# Designing a nanobody against prefoldin subunit 6 from Mamiellaceae

Target, prefoldin subunit 6 (possibly one domain of it): MGSAFKSMQDKLAVESNDFQALQKDLNRSMSNRQQFVQQYNENDMVFKELEKLEEDANVFKLIGPVLIKQDLVEAKSNVGKRLEFITNETERLDKMVKSLENKQETKHREITELQKKVQALAAQQA

Starting nanobody, numbered sequentially along the chain: QVQLVETGGGLVQAGGSLRLSCAASGRTSSIRYMAWFRQAPGTEREFVALISRGGNTYYADSVKGRFVISRDNDKNMAYLQMNSLKSEDTAIYYCGAVTKGLKPDGETYISPDYWGQGTQVTVSS

Co-folded model of the target and the binder:
């Protein structure tokens, strides 16, 4: 009797910790996704402004204290590739968020069932 | 709808100094950067110096340590102090304004969208 009750309490603690870990992973994945959405918007604005420039425009890239002359075609290509990367990462994070939500839901059901068993055993001892 | 007018060009001997001025008018609150470029006959327009609204400065390697860009935001002026002038500094100097600077992921793309008509600087030996 005491061994079975102790075993269920230990399992409940482990499952609760696992649930909390899943919540942290979910929050981190959603935060990362929102950062990529912001990056997409910034890079899309840059791409659209580069598209408006004349072929012979003087384009430079400022990186910290350094100013580097840029080929316009190359600049458009580089920003375009960055937009593609961000889109792919956002899709990956969407899939990860859905997977974590499913795992969390399953864990929640397991914890709920285990809590009922622990409560039932406790009531028998009262 | 920014206008730029350069002044201060002229003839100077090698080793001498000149100070160029650029007066901006119109929608000057939209100016994010002011810049100096130069163009010698038979060459492309070359970057010389750039200054942000906050006073951060950037220089081409060929002028670093000899030229100083500054600006007065209240007067909508940019200045280029040119010291230790060399014959290779001979060019038409253009003031440029950047009103549409963009920052993707902490990088900034800069392309001057307004230019003055230029002022001639001639350095004699």
């Amino acid at each position: 009797m005491g061994s079975a009750f102790k075993s269920m309490q230990d399992k409940l603690a482990v499952e609760s910790n696992d649930f909390q870990a899943l919540q942290k992973d979910l929050n981190r994945s959603m935060s990362n996704r929102q950062q990529f959405v912001q990056q997409y918007n910034e890079n899309d604005m840059v791409f659209k402004e580069l598209e408006k420039l004349e072929e012979d425009a003087n384009v430079f890239k400022l990186i910290g204290p350094v100013l580097i002359k840029q080929d316009l075609v190359e600049a458009k290509s580089n920003v375009g590739k960055r937009l593609e990367f961000i889109t792919n990462e956002t899709e990956r994070l969407d899939k990860m968020v859905k997977s974590l939500e499913n795992k969390q839901e399953t864990k929640h059901r397991e914890i709920t069932e285990l809590q009922k068993k622990v409560q039932a055993l406790a009531a028998q001892q009262a | 709808q920014v206008q730029l007018v350069e002044t201060g060009g002229g003839l100077v001997q090698a080793g001498g100094s000149l100070r160029l001025s650029c007066a901006a008018s119109g929608r000057t609150s939209s100016i994010r950067y002011m810049a100096w470029f130069r163009q010698a006959p038979g060459t492309e327009r070359e970057f010389v110096a750039l200054i942000s609204r906050g006073g951060n400065t950037y220089y081409a390697d060929s002028v670093k340590g000899r030229f100083v860009i500054s600006r007065d935001n209240d007067k909508n002026m940019a200045y280029l102090q040119m010291n230790s002038l060399k014959s290779e500094d001979t060019a038409i100097y253009y003031c440029g304004a950047v009103t549409k600077g963009l920052k993707p992921d902490g990088e900034t793309y800069i392309s001057p969208d307004y230019w003055g008509q230029g002022t001639q600087v001639t350095v004699s030996s």

Every structure and every outcome described here is computed, not measured, so all statements about binding are predictions.

## Ile110→Thr

Ile110 sits in CDR3, the long third loop of the nanobody. The starting design has no confidently modelled pose, so what Ile110 touches on the target cannot be read. The substitution keeps a branched side chain but makes it smaller and adds a hydroxyl.

The variant is expected to be a weaker binder, and the starting design remains the working design. The new pose is no clearer, so the contacts offer no explanation. The loss of greasy surface is a plausible cause.

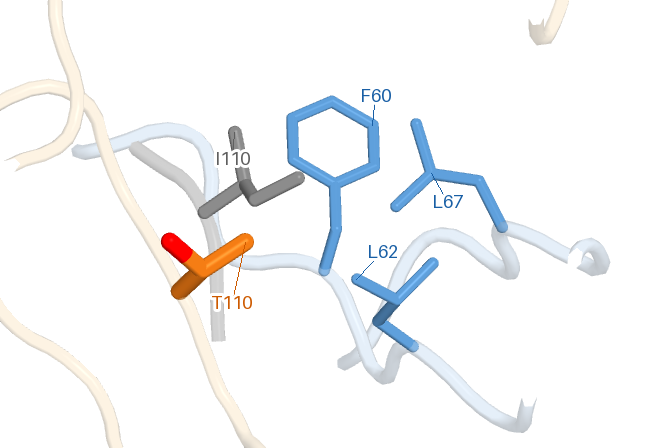
Close-up of Ile110→Thr, with the old side chain gray, the new one orange and target residues Phe60, Leu62 and Leu67 blue. Throughout, dashed lines are the polar contacts of just the one model drawn; the text counts only contacts that most of the models share.

## Ile110→Leu

The same CDR3 position now receives leucine, which has as many carbons as isoleucine but branches one carbon further out. The contacts of Ile110 are still unreadable in the working design.

Predicted affinity is essentially unchanged, and the working design stays as it was. The pose remains uncertain. Set beside the threonine result, this suggests that position 110 cares more about an oily character than about the exact shape of an aliphatic chain.

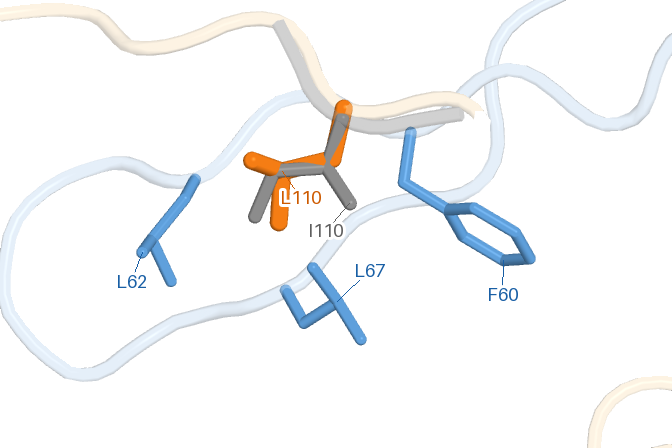
Close-up of Ile110→Leu, with target residues Phe60, Leu62 and Leu67.

## Ser111→Pro

Ser111, the next residue along CDR3, is small and polar. Its contacts in the working design cannot be read either. Proline removes the hydroxyl and restricts the backbone.

The substitution is predicted to impair binding, and the working design is kept. No reliable pose emerges, so the contacts do not explain the drop. A stiffer backbone at this point in the loop may be poorly tolerated.

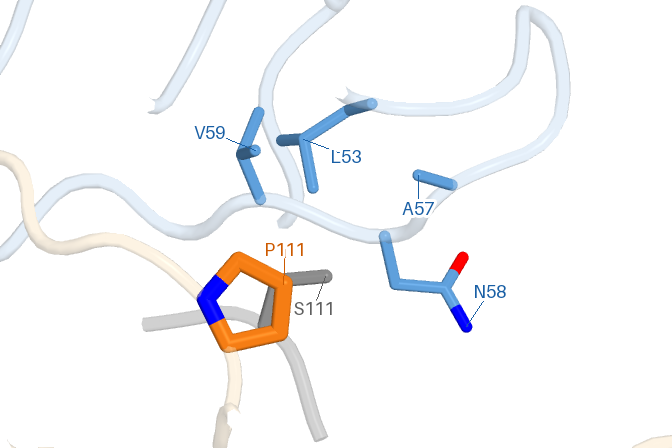
Close-up of Ser111→Pro, with target residues Leu53, Ala57, Asn58 and Val59.

## Tyr109→Trp and Ser111→Val

Two CDR3 residues change together. Tyr109 gives way to the larger aromatic tryptophan, and Ser111 to the small, greasy valine. Neither old residue has contacts that can be read.

This variant is predicted to improve binding and becomes the working design. It also brings a pose clear enough to interpret. Trp109 lies against the target's Leu50 and Ala75, both on helices, and against Val59 and Lys61. Val111 rests on Leu53 and Val59. Larger nonpolar surfaces probably suit this mostly greasy patch, though the pair was tested together and the gain cannot be divided between them.

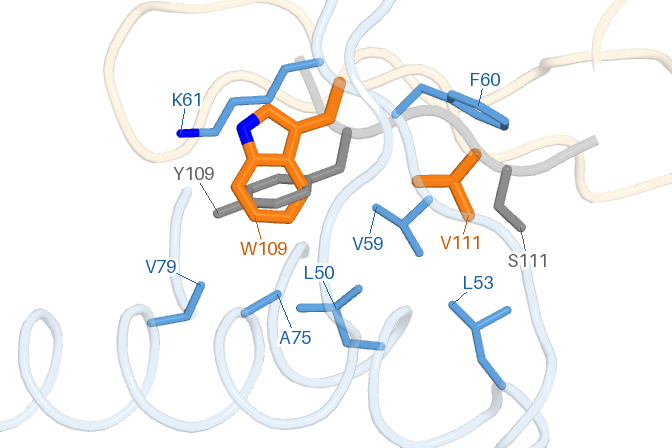
Close-up of Tyr109→Trp and Ser111→Val, with target residues Leu50, Leu53, Val59, Phe60, Lys61, Ala75 and Val79.

## Tyr58→Arg and Val111→Leu

Tyr58, in CDR2, lies against the target's Leu62, Pro65 and Leu67. Val111 still covers Leu53 and Val59. Here the tyrosine becomes a charged arginine while the valine is lengthened to leucine.

Predicted affinity falls sharply, and the working design is unchanged. The interface can no longer be read with confidence. Swapping an aromatic ring for a positive charge beside three nonpolar target residues is a likely contributor, but the leucine was present too, so its share is unknown.

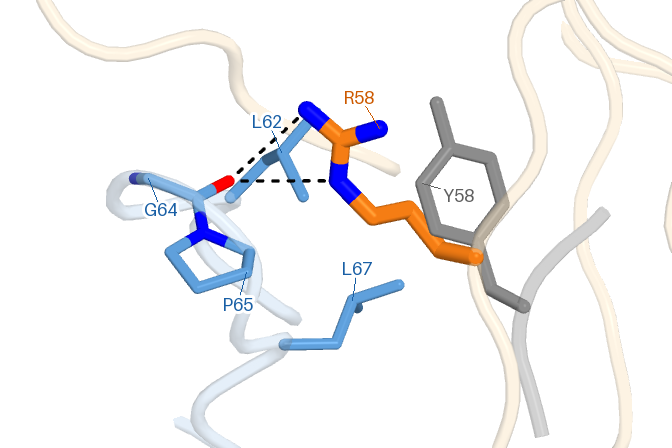
Close-up of Tyr58→Arg, with target residues Leu62, Gly64, Pro65 and Leu67.

## Leu50→Thr

The binder's own Leu50, in CDR2, makes greasy contact with the target's Leu67. Threonine is shorter and carries a hydroxyl.

The variant is expected to be a weaker binder, so the working design stands. Its contacts cannot be read reliably. Since this is a single substitution, the loss can be assigned to position 50. The simplest inference is that a polar, shorter side chain is a poor partner for a leucine.

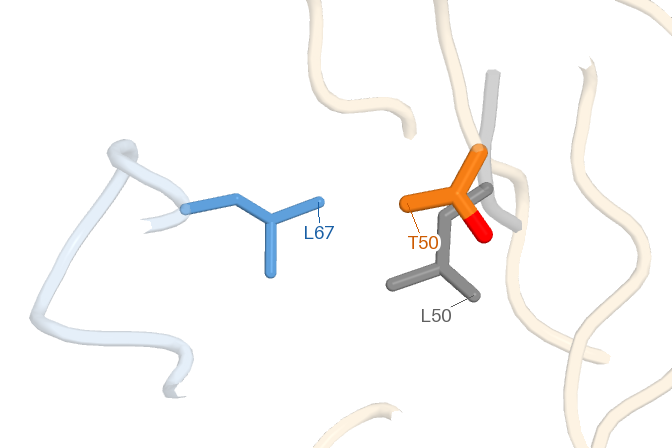
Close-up of Leu50→Thr in the binder, with target residue Leu67.

## Thr108→Ile

Thr108, in CDR3, pairs with the target's Leu62 through a hydrogen bond between the two backbones. Isoleucine replaces the threonine's hydroxyl with a longer hydrocarbon chain.

Predicted affinity rises, and the variant becomes the working design. The backbone pairing with Leu62 is retained, and the new side chain now also covers that leucine. Nearby, the binder's Pro104 settles against Glu42 and Asn43 and Asp105 gains a backbone hydrogen bond to Glu42, while a backbone bond from Pro104 to Arg82 and a salt bridge from Asp105 to Lys61 disappear. The added nonpolar contact probably helps, because it comes without sacrificing the backbone bond.

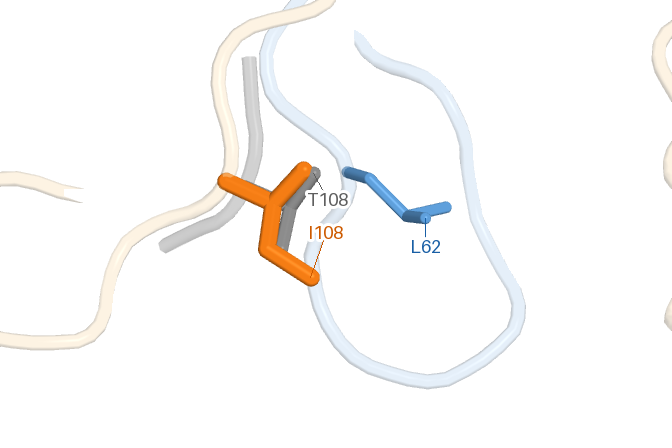
Close-up of Thr108→Ile, with target residue Leu62.

## Lys103→Ser

Lys103 lies in CDR3 at the edge of the interface, with only marginal contact to the target's Glu42. Serine is much shorter and uncharged.

No real change in predicted affinity follows, and the working design is kept. Ser103 has the same marginal contact with Glu42. A side chain that does little at the interface can probably be trimmed at little cost, even when its charge is opposite to that of its neighbor.

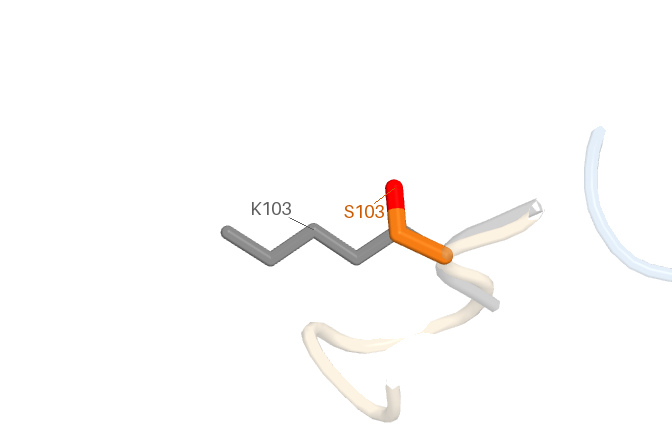
Close-up of Lys103→Ser, where no target residue is close enough to be drawn.

## Trp109→Ile and Val111→His

In the working design, Trp109 now reaches six target residues: Val46, Leu50, Val59, Lys61, Ala75 and Val79. Val111 touches Leu53. The substitutions trade the broad aromatic for a smaller aliphatic chain and the valine for a polar ring.

The pair is predicted to destabilize the complex severely, and the working design remains in place. Neither new residue has a dependable pose. Lost nonpolar surface at position 109 is a reasonable suspect, but histidine arrived at the same time and the effects cannot be separated.

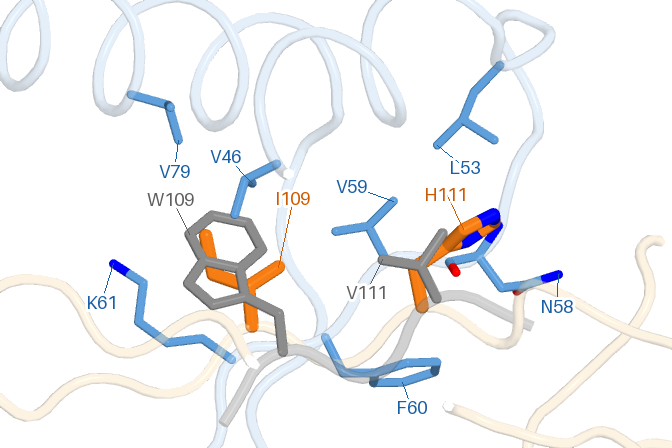
Close-up of Trp109→Ile and Val111→His, with target residues Val46, Leu53, Asn58, Val59, Phe60, Lys61 and Val79.

## Ile108→Leu and Trp109→Ile

Ile108 holds the target's Leu62 through both its backbone and its side chain, and Trp109 keeps its six contacts. This variant moves the branch point at 108 and again puts isoleucine at 109.

Predicted affinity is far lower, and the working design is not replaced. The pose is lost once more. Isoleucine at 109 has now accompanied two steep drops, each with a different partner. That is consistent with a need for a larger side chain there, although neither variant isolates it.

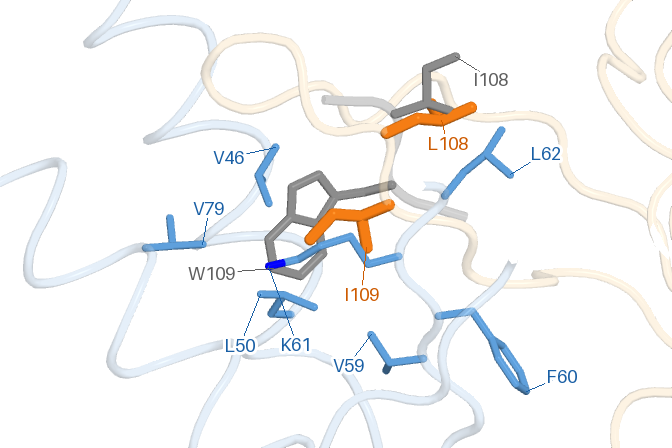
Close-up of Ile108→Leu and Trp109→Ile, with target residues Val46, Leu50, Val59, Phe60, Lys61, Leu62 and Val79.

## Asp105→Ser and Ile110→Tyr

Asp105 makes a backbone hydrogen bond to the target's Glu42 and a salt bridge with Arg82, though its negative charge also sits near that of Glu42. Ile110 forms a backbone-to-backbone hydrogen bond with Phe60 and rests on Leu67. Serine removes the charge at 105, and tyrosine brings a bulky ring with a hydroxyl to 110.

The variant is expected to be a much weaker binder, and the working design carries on. With no trustworthy pose, the contacts cannot show which substitution matters more. Tyrosine may be too large or too polar for a place held by a compact aliphatic residue.

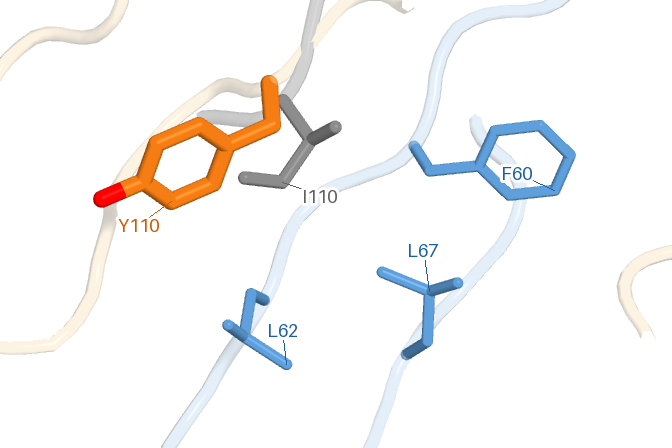
Close-up of Ile110→Tyr, with target residues Phe60, Leu62 and Leu67.

## Trp109→Leu

Trp109 is altered alone this time, giving up its aromatic rings for a leucine. The tryptophan's contacts are still Val46, Leu50, Val59, Lys61, Ala75 and Val79.

The substitution is predicted to impair binding, and the working design is retained. Leu109 keeps only Val59 and Lys61. Elsewhere, Leu102 loses Met45 and Pro104 loses Glu42 and Asn43, while Lys100 gains a salt bridge with Glu49 and Ile110 now meets Phe60. The smaller side chain probably covers too little of the patch, and the new contacts do not appear to compensate.

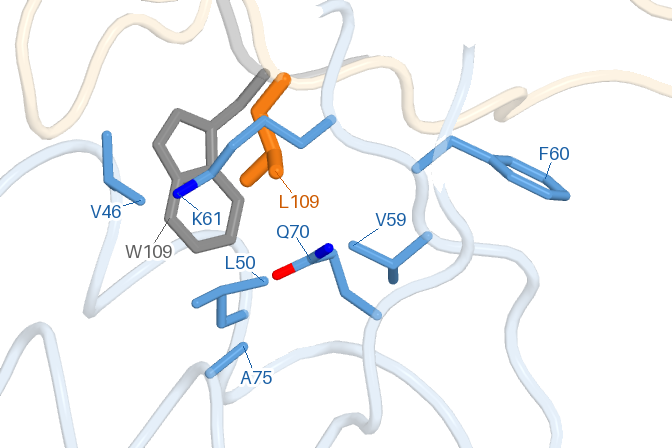
Close-up of Trp109→Leu, with target residues Val46, Leu50, Val59, Phe60, Lys61, Gln70 and Ala75.

## Gly101→Pro and Val111→Ser

Gly101, in CDR3, only grazes the target's Met45, while Val111 lies on Leu53. Proline stiffens the loop at 101, and serine restores the original polar residue at 111.

Predicted affinity drops by a large margin, leaving the working design in force. Pro101 finds no steady partner. Ser111 touches Val59 and its side chain hydrogen-bonds to the backbone of Asn58, but the contact with Leu53 is gone. Lys100, Pro104 and Asp105 also lose contacts with Glu49 or Glu42. A stiffened loop could account for those wider losses, but the two substitutions are not separated.

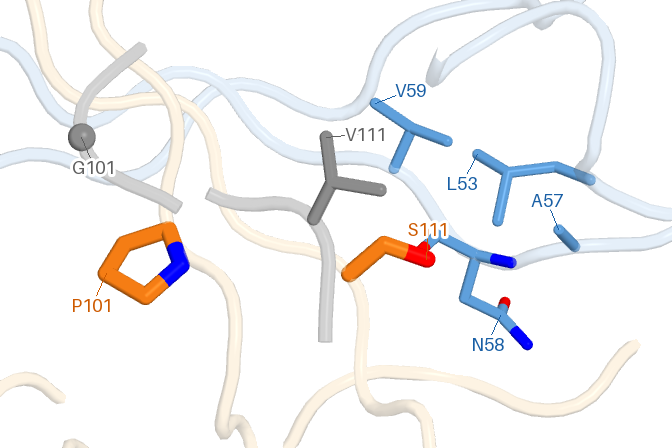
Close-up of Gly101→Pro and Val111→Ser, with target residues Leu53, Ala57, Asn58 and Val59.

## Leu102→Val

Leu102, in CDR3, lies along one face of a target helix, against Met45, Val46 and Glu49. Valine is also nonpolar but one carbon shorter.

The variant is expected to be a far weaker binder, and the working design is untouched. The pose can no longer be read, so the contacts do not explain why so small a change costs so much. Reduced reach toward the helix is a possible reason.

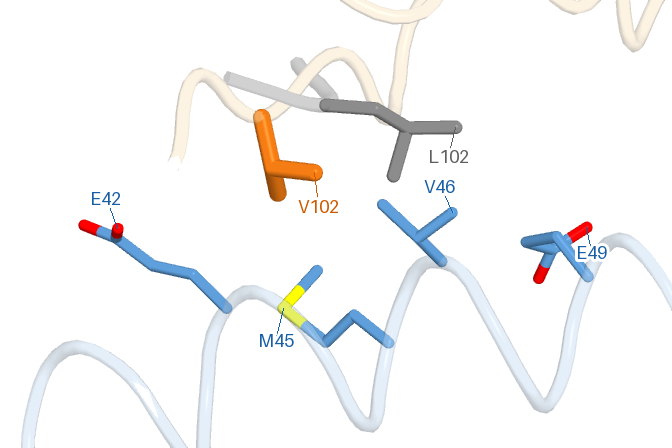
Close-up of Leu102→Val, with target residues Glu42, Met45, Val46 and Glu49.

## Asp105→Phe

Asp105 is changed by itself, from a small acid to a large aromatic. The aspartate still has its backbone bond to Glu42, its salt bridge with Arg82 and its awkward closeness to Glu42's like charge.

Predicted affinity holds level, and the working design is kept. Phe105 spreads over Gln39, Asn43, Val79, Arg82, Leu83 and Ile86, and its backbone bonds to Asn43 instead. The new nonpolar contacts may roughly offset the lost charge pairing.

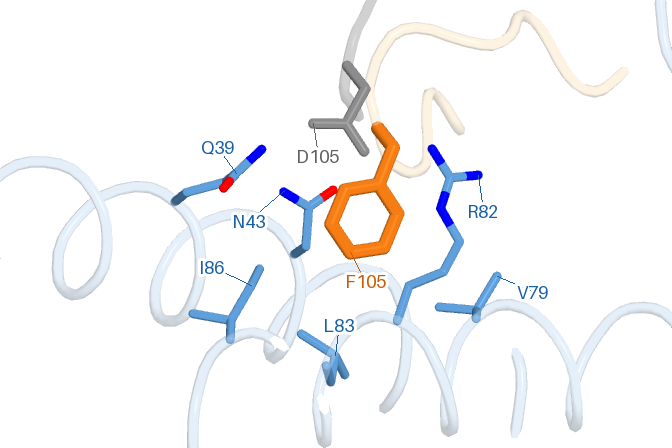
Close-up of Asp105→Phe, with target residues Gln39, Asn43, Val79, Arg82, Leu83 and Ile86.

## Ile108→Val and Pro112→Phe

Ile108 continues to bond to Leu62 through its backbone and cover it with its side chain. Pro112, late in CDR3, has only slight contact with Asn58. The first substitution trims one carbon, and the second introduces an aromatic ring.

The pair is predicted to stabilize the complex, and this variant becomes the working design. Val108 preserves both contacts with Leu62, while Phe112 reaches Phe60. Ile110 shifts from Leu67 to Phe60, Arg45 gains a backbone hydrogen bond to Asn58, and Lys100 forms a salt bridge with Glu49. A salt bridge between Glu44 and Lys69 is lost. The added aromatic contact is a likely source of the gain, but the two substitutions were not tried apart.

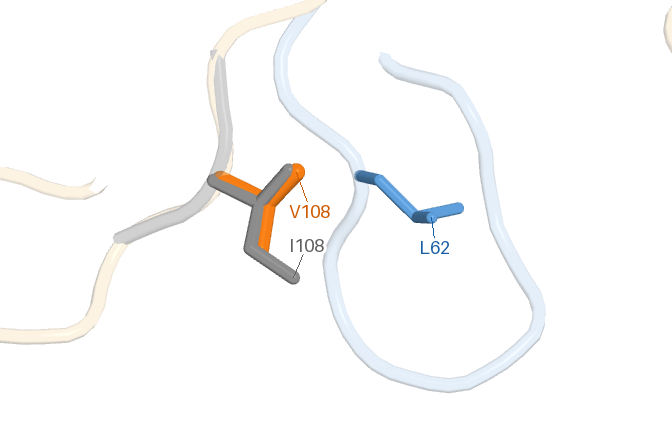
Close-up of Ile108→Val, with target residue Leu62.

## The final design

The last working design is the best overall. It carries Thr108→Val, Tyr109→Trp, Ser111→Val and Pro112→Phe relative to the start, and is predicted to be a far stronger binder, with a moderately confident interface.

Final nanobody: QVQLVETGGGLVQAGGSLRLSCAASGRTSSIRYMAWFRQAPGTEREFVALISRGGNTYYADSVKGRFVISRDNDKNMAYLQMNSLKSEDTAIYYCGAVTKGLKPDGEVWIVFDYWGQGTQVTVSS

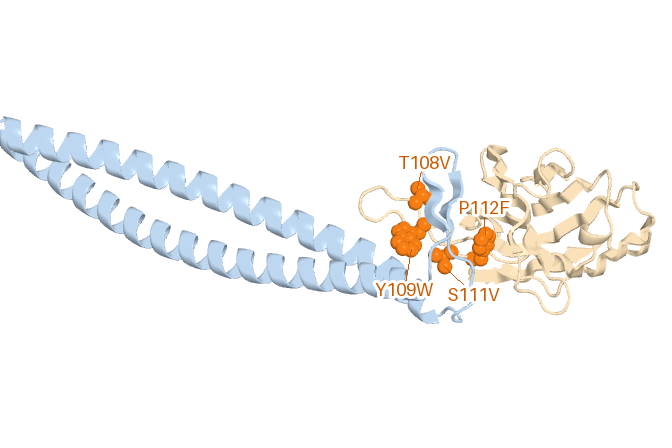
The whole final complex, with the target pale blue, the binder pale orange and the side chains that differ from the start shown as orange spheres.

## What this target wants from a binder

The predictions favor a largely nonpolar CDR3 laid across the target's helices and neighboring strands. Position 109 is central. Tryptophan there covers Val46, Leu50, Val59, Lys61, Ala75 and Val79, and leucine alone is predicted to be worse. Position 102 favors leucine against Met45, Val46 and Glu49; even valine is predicted to be costly.

At 108, a branched aliphatic residue fits well, combining side-chain cover of Leu62 with a backbone hydrogen bond. At 110, isoleucine or leucine is favored over threonine, while tyrosine was tested only in company. Valine at 111 and phenylalanine at 112 belong to the best design, but their separate contributions remain unproven.

CDR2 supports the other side of the interface. Leucine at 50 is favored over threonine for meeting Leu67. Tyr58 covers Leu62, Pro65 and Leu67, and arginine there is best avoided, with the caution that it was tried alongside another substitution. Positions 103 and 105 look more permissive: serine at 103 and phenylalanine at 105 each leave predicted affinity about level.

What to avoid, on these predictions, is polarity or lost bulk where the binder meets nonpolar target residues, and proline at 111. Proline at 101 is also suspect, though untested alone.